# Recognizing RelE with a nanobody

On the bacterial toxin RelE, a strand lies beside helices in a patch that mixes nonpolar side chains with lysines and glutamates. The chemical problem is to cover the greasy parts while compensating any polar group that loses its water.

Target sequence: MIWKIKFTQHAEKQFSKLDKNIQKKILAYLKEMASKSNPRSKGKALSHNMKGLWRFRFGDYRMVCQLIDKELIVLVLKVGHRKNIYH

Starting nanobody: QVQLQESGGGLVQAGGSLRLSCAASGRTSSIRIMGWFRQAPGKEREFVATISLRYPDTYYTDSVKGRFTISRDNAKNTVYLQMNSLKPDDTAVYYCAAVLKFDIGPPRESEVAYWGQGTQVTVSS

Numbering is sequential along each chain and follows no antibody scheme. All structures and outcomes come from comparing computed models, not from measurement. Each variant is made from the working design, the best so far, and judged against it.

## P106W and E111Y

In the binder's CDR3, Pro106 makes a backbone hydrogen bond to RelE Lys4, and Glu111 forms salt bridges with RelE Lys4 and Lys6. The predicted binding outcome of swapping both is a large loss. No reliable pose emerges. Lost charge pairing or an altered loop shape could be responsible.

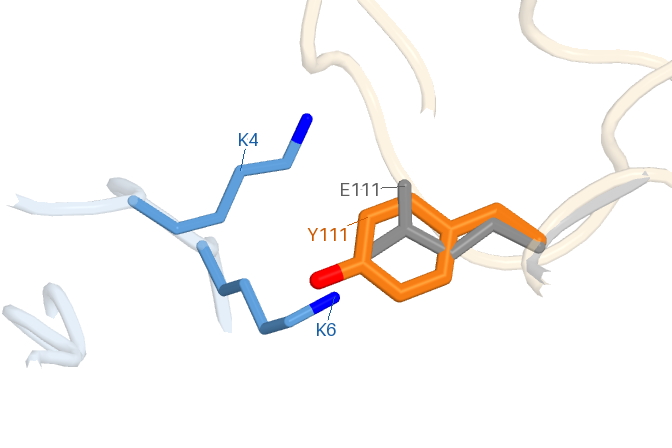
E111Y laid onto the earlier pose near RelE Lys4 and Lys6, with the old side chain gray, the new one orange and target residues blue. Throughout, dashed lines are the polar contacts of just the one model drawn; the discussion ignores those that don't recur across predictions.

## D57S

Asp57 in CDR2 rests against RelE Leu27 and pairs with RelE Lys31. Computed against the working design, D57S is about flat for binding and is not kept. Serine only grazes Leu27, while binder Asp103 gains a salt bridge to RelE Lys4. The Lys31 bridge seems either dispensable or compensated.

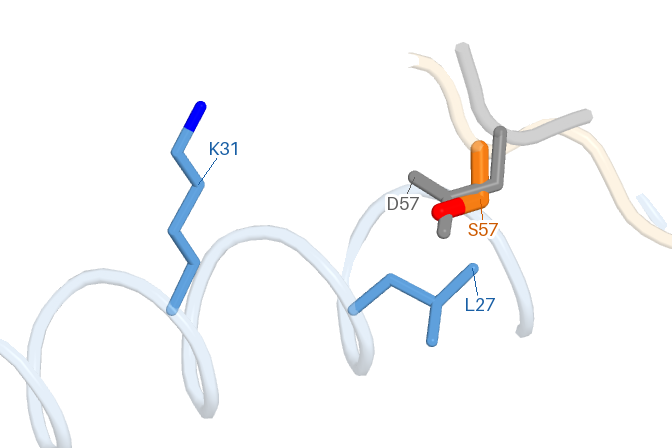
D57S beside RelE Leu27 and Lys31.

## Y55S and G105V

Tyr55 in CDR2 hydrogen-bonds to RelE Glu12 and lies against Glu12, Phe15, Ser16 and Gln23. Gly105 in CDR3 brushes RelE Met1 and Lys4. Under these swaps, predicted affinity falls sharply. The binder cannot be placed with confidence, perhaps because serine covers too little of the helix or because valine restricts a turn that glycine allows.

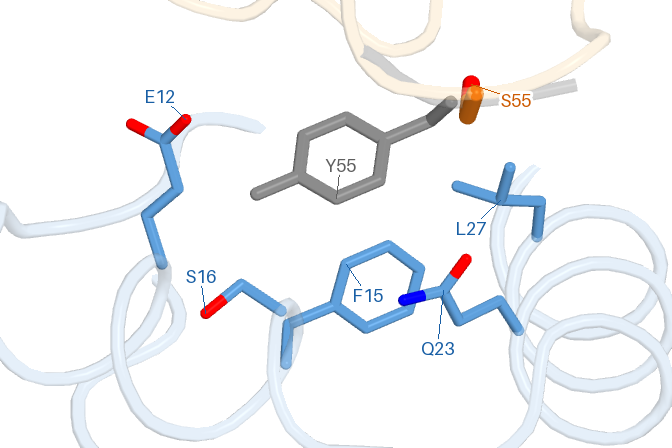
Y55S laid onto the earlier pose, with RelE Glu12, Phe15, Ser16, Gln23 and Leu27.

## D57T and D103S

Binder Asp57 meets RelE Leu27 and Lys31, while Asp103 in CDR3 contacts RelE Lys4 and pairs with Lys6. When both swaps enter the working design, modelled binding improves, and they are carried forward.

Thr57 keeps the Leu27 contact and hydrogen-bonds to Lys31, whereas Ser103 only skims the strand. Binder Thr58 gains a backbone hydrogen bond to Lys31, and binder Arg108 a salt bridge to RelE Glu71, although Phe102 and Ile104 in CDR3 lose some packing. Threonine's methyl and hydroxyl may suit its mixed surroundings, but neither swap can be credited alone.

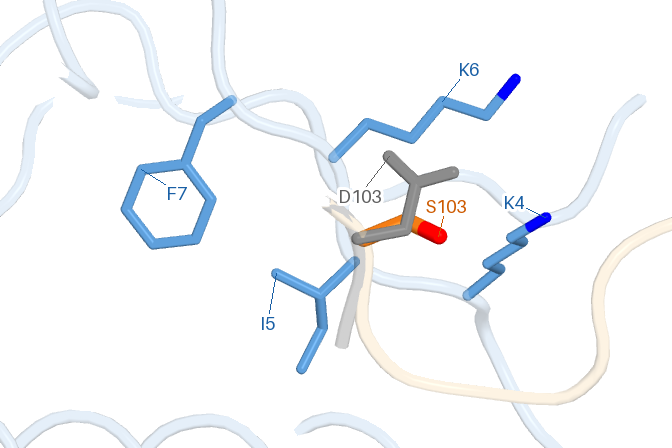
D103S beside RelE Lys4, Ile5, Lys6 and Phe7.

## K101Q

Lys101 in CDR3 has no persistent target contact. The prediction for K101Q is favorable, and the swap is kept. Glutamine lies against RelE Lys6 and hydrogen-bonds to the backbone of RelE Phe7. Binder Phe102 gains a backbone bond to Phe7 too, though binder Tyr55 loses its hold on RelE Glu12 and Ser16. A neutral amide probably approaches this lysine-bearing strand more easily than another positive charge does.

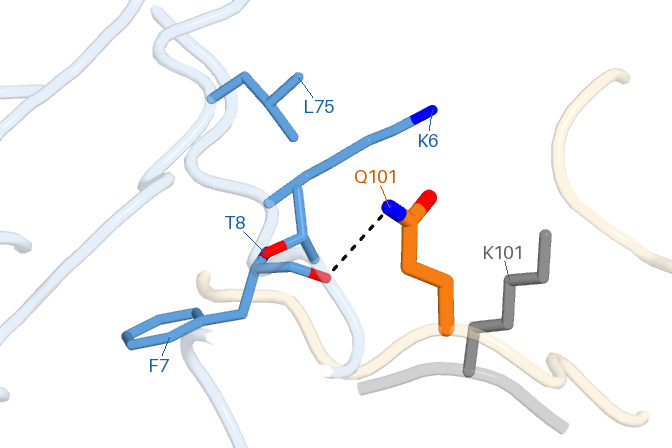
K101Q with RelE Lys6, Phe7, Thr8 and Leu75.

## S29D and P107V

Ser29 in CDR1 makes no lasting contact, and Pro107 in CDR3 just reaches RelE Lys4. The computed result is a gain in binding, so both swaps stay. Asp29 remains out of steady contact and Val107 still only grazes Lys4, so their contacts do not explain the gain. The effect may be indirect: among other shifts, binder Tyr55 recovers its hydrogen bond to RelE Glu12.

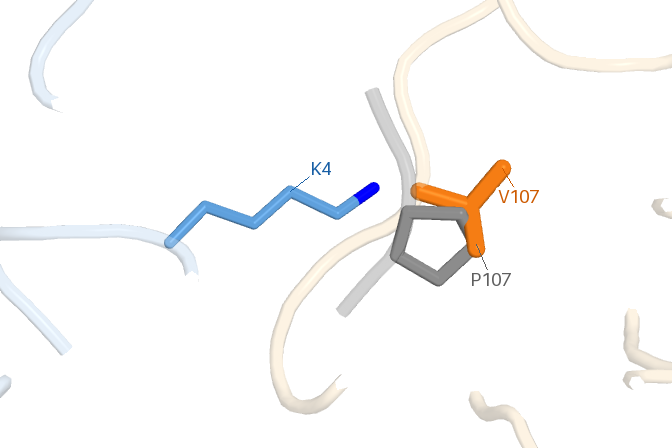
P107V beside RelE Lys4.

## F102K

Binder Phe102 bonds backbone to backbone with RelE Phe7 and nestles among Phe7, Glu12, Phe15 and Leu27. Computed against the working design, F102K is strongly negative for binding. The model settles on no dependable pose. Lysine likely fails to replace the ring's packing and brings a charge into a largely nonpolar site.

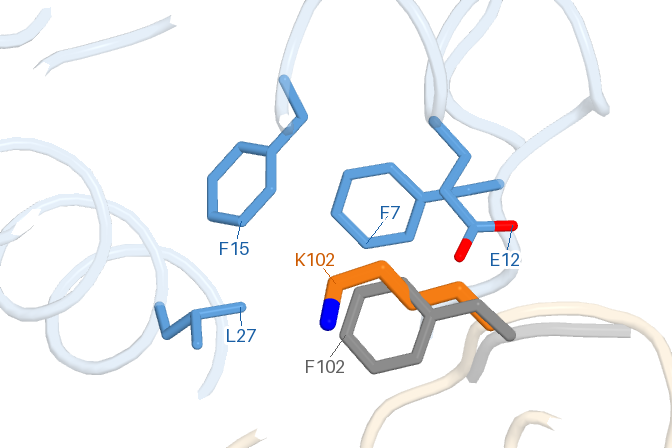
F102K with RelE Phe7, Glu12, Phe15 and Leu27.

## Y55T and T57S

Binder Tyr55 hydrogen-bonds to RelE Glu12 and covers Glu12, Phe15 and Gln23, while binder Thr57 touches RelE Leu27. With these swaps, expected affinity drops steeply. Thr55 retains only Phe15, and Ser57 scarcely reaches RelE Lys31. Since serine at position 57 is tolerated in D57S, losing the tyrosine is the likelier cause, though it is not isolated here.

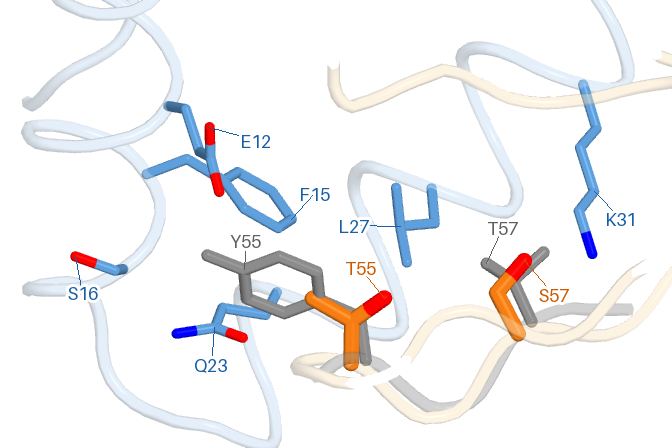
Y55T and T57S with RelE Glu12, Phe15, Ser16, Gln23, Leu27 and Lys31.

## R32W

Arg32 in CDR1 forms a salt bridge with RelE Glu12. When R32W is introduced, predicted binding weakens. Tryptophan leans on Glu12 without pairing its charge, and binder Arg54 also loses a bridge to it. Binder Gln101 and Phe102 give up their hydrogen bonds to RelE Phe7, suggesting that the bulky indole disturbs its neighbors.

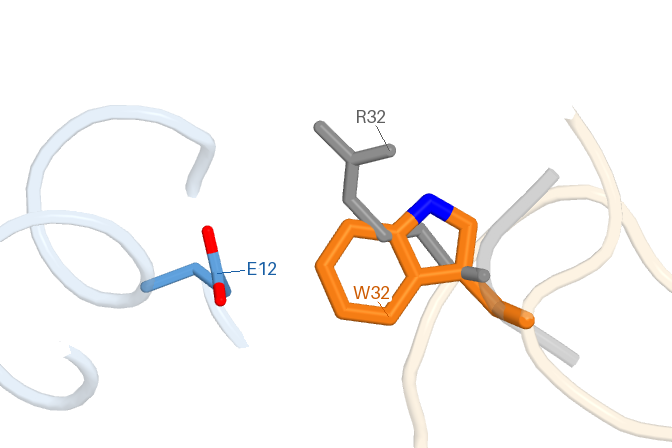
R32W beside RelE Glu12.

## I104F

Binder Ile104 shares a backbone hydrogen bond with RelE Ile5 and sits among Met1, Ile5, Leu27 and Lys31. In the model, I104F is highly unfavorable. Phenylalanine keeps all the same partners, so the contacts offer no explanation. A rigid ring may simply fit this space poorly.

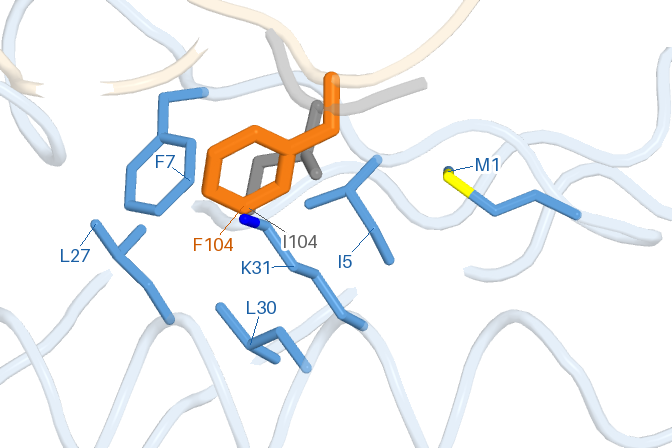
I104F among RelE Met1, Ile5, Phe7, Leu27, Leu30 and Lys31.

## I104V

This swap shortens the same isoleucine, between RelE's strand and helix, by one carbon. Relative to the working design, the predicted binding outcome is a loss. Valine preserves the backbone bond and touches RelE Ile5 and Lys31, but no longer Met1 or Leu27. Binder Arg108 also loses its bridge to RelE Glu71. The shorter side chain probably underfills the site.

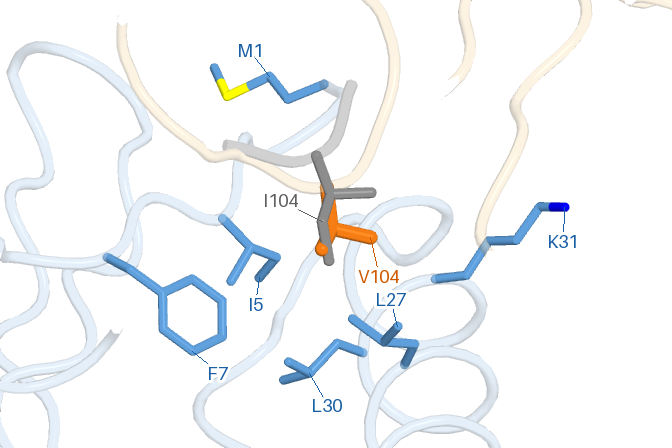
I104V among RelE Met1, Ile5, Phe7, Leu27, Leu30 and Lys31.

## P56R

Pro56 in CDR2 rests on RelE Lys24. The computed comparison for P56R is negative for binding. Arginine finds no stable partner, and binder Arg54 and Tyr55 lose their interactions with RelE Glu12. Proline may hold the loop in shape, and a positive charge near Lys24 may add a penalty.

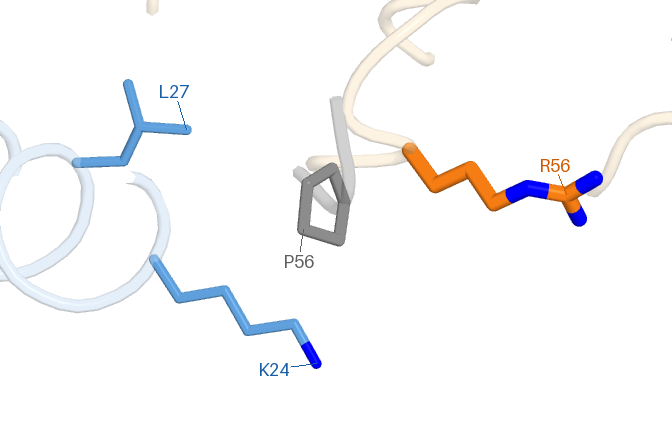
P56R near RelE Lys24 and Leu27.

## Y55R and F102V

Binder Tyr55 and Phe102 both contact RelE Glu12 and Phe15, with the tyrosine extending to Gln23 and the phenylalanine to Phe7 and Leu27. Under this pair of swaps, modelled affinity goes far down. No trustworthy pose remains. Removing both rings plausibly strips away central packing, though their shares cannot be separated.

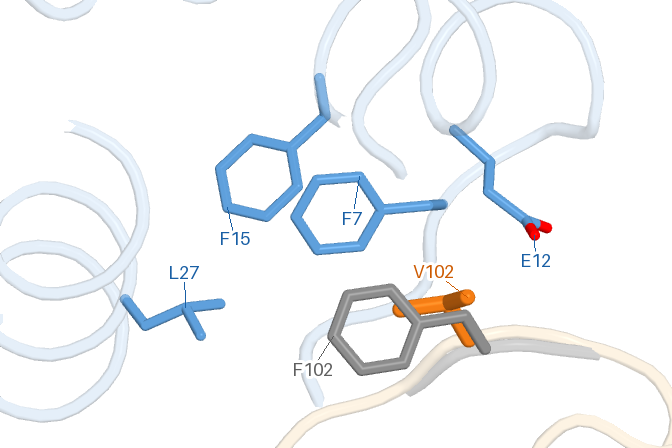
F102V with RelE Phe7, Glu12, Phe15 and Leu27.

## R32F and I104L

Binder Arg32 pairs with RelE Glu12, and binder Ile104 contacts RelE Met1, Ile5, Leu27 and Lys31. When the swaps are introduced together, predicted binding improves, and both join the working design.

Phe32 lies against Glu12. Leu104 keeps the backbone bond to Ile5 and the packing with all but Met1. Binder Tyr55 regains RelE Ser16, and binder Thr57 hydrogen-bonds to Lys31. Leucine may offer isoleucine's volume in a more suitable shape, and phenylalanine may be easier to accommodate at position 32 than tryptophan. Either swap could account for the gain.

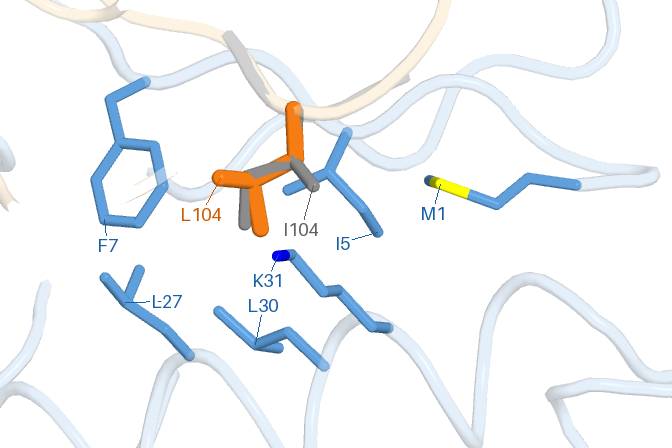
I104L among RelE Met1, Ile5, Phe7, Leu27, Leu30 and Lys31.

## Y59K and F102L

Tyr59 in CDR2 touches RelE Met1 and hydrogen-bonds to its backbone, while binder Phe102 occupies the site around RelE Phe7 and Phe15. The prediction for this pair is very unfavorable. The pose becomes uncertain. Leucine may not substitute for a flat ring, or Lys59 may be repelled by nearby target lysines.

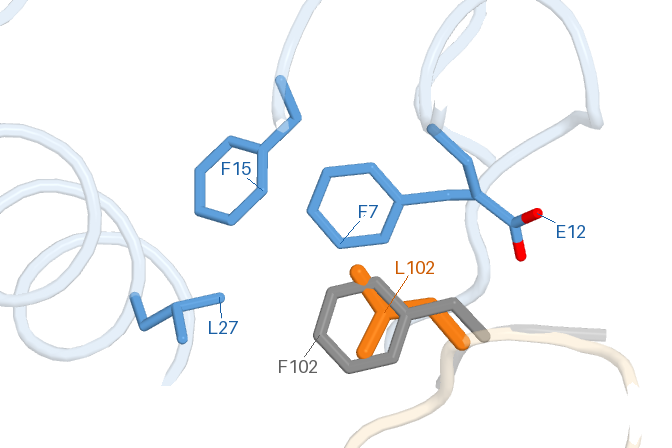
F102L with RelE Phe7, Glu12, Phe15 and Leu27.

## F102Y and R108H

Binder Phe102 contacts RelE Phe7, Glu12, Phe15 and Leu27, and Arg108 in CDR3 engages both the charge and the backbone of RelE Glu71. The expected binding outcome is a loss. Tyr102 keeps Phe7, including the backbone bond, and Leu27, but loses Glu12 and Phe15. His108 leaves Glu71 and merely brushes RelE Lys4. The added hydroxyl, the missing salt bridge or both may be the cause.

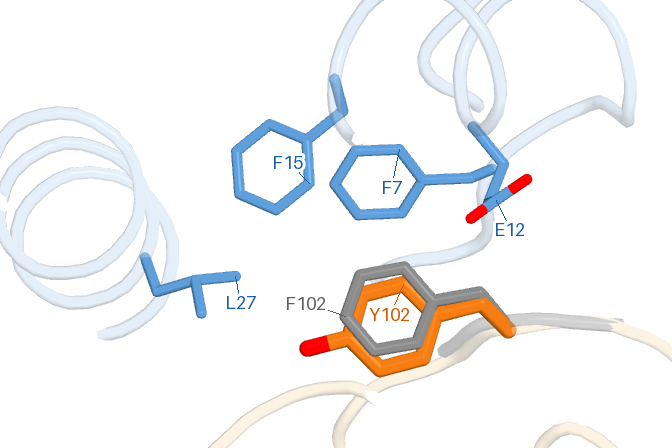
F102Y with RelE Phe7, Glu12, Phe15 and Leu27.

## The resulting design

The best design carries S29D, R32F, D57T, K101Q, D103S, I104L and P107V. It is predicted to bind far better than the starting nanobody, with a confidently modelled interface.

Final sequence: QVQLQESGGGLVQAGGSLRLSCAASGRTDSIFIMGWFRQAPGKEREFVATISLRYPTTYYTDSVKGRFTISRDNAKNTVYLQMNSLKPDDTAVYYCAAVLQFSLGPVRESEVAYWGQGTQVTVSS

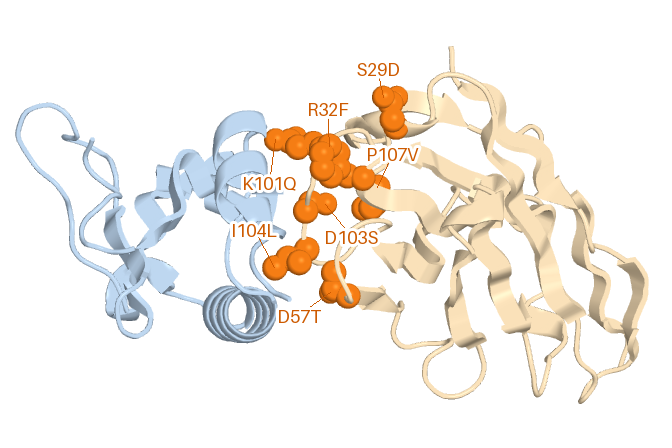
The final complex, with RelE pale blue, the binder pale orange and side chains that differ from the start as orange spheres.

## What RelE asks of a binder

The predictions favor a CDR3 that pairs its backbone with RelE Ile5 and Phe7 while filling the nonpolar space between strand and helices. Phenylalanine fares best at binder position 102. Position 104 suits leucine or isoleucine, with valine apparently too small and phenylalanine too bulky. Beside RelE Lys6, glutamine is preferred to lysine at binder position 101.

On the helices, the favored designs keep binder Tyr55 and Pro56, with Thr57 near RelE Lys31. They also retain binder Tyr59 at RelE Met1, and complementary charges in binder Arg108 and Glu111, which face RelE Glu71 and the strand lysines respectively. Except for Pro56, support for these residues comes from paired swaps, as it does for binder Asp29, Phe32, Ser103, Leu104 and Val107.

The models discourage new positive charge at binder positions 56 and 102, tryptophan at 32, and combinations that remove the ring at 55 or 102.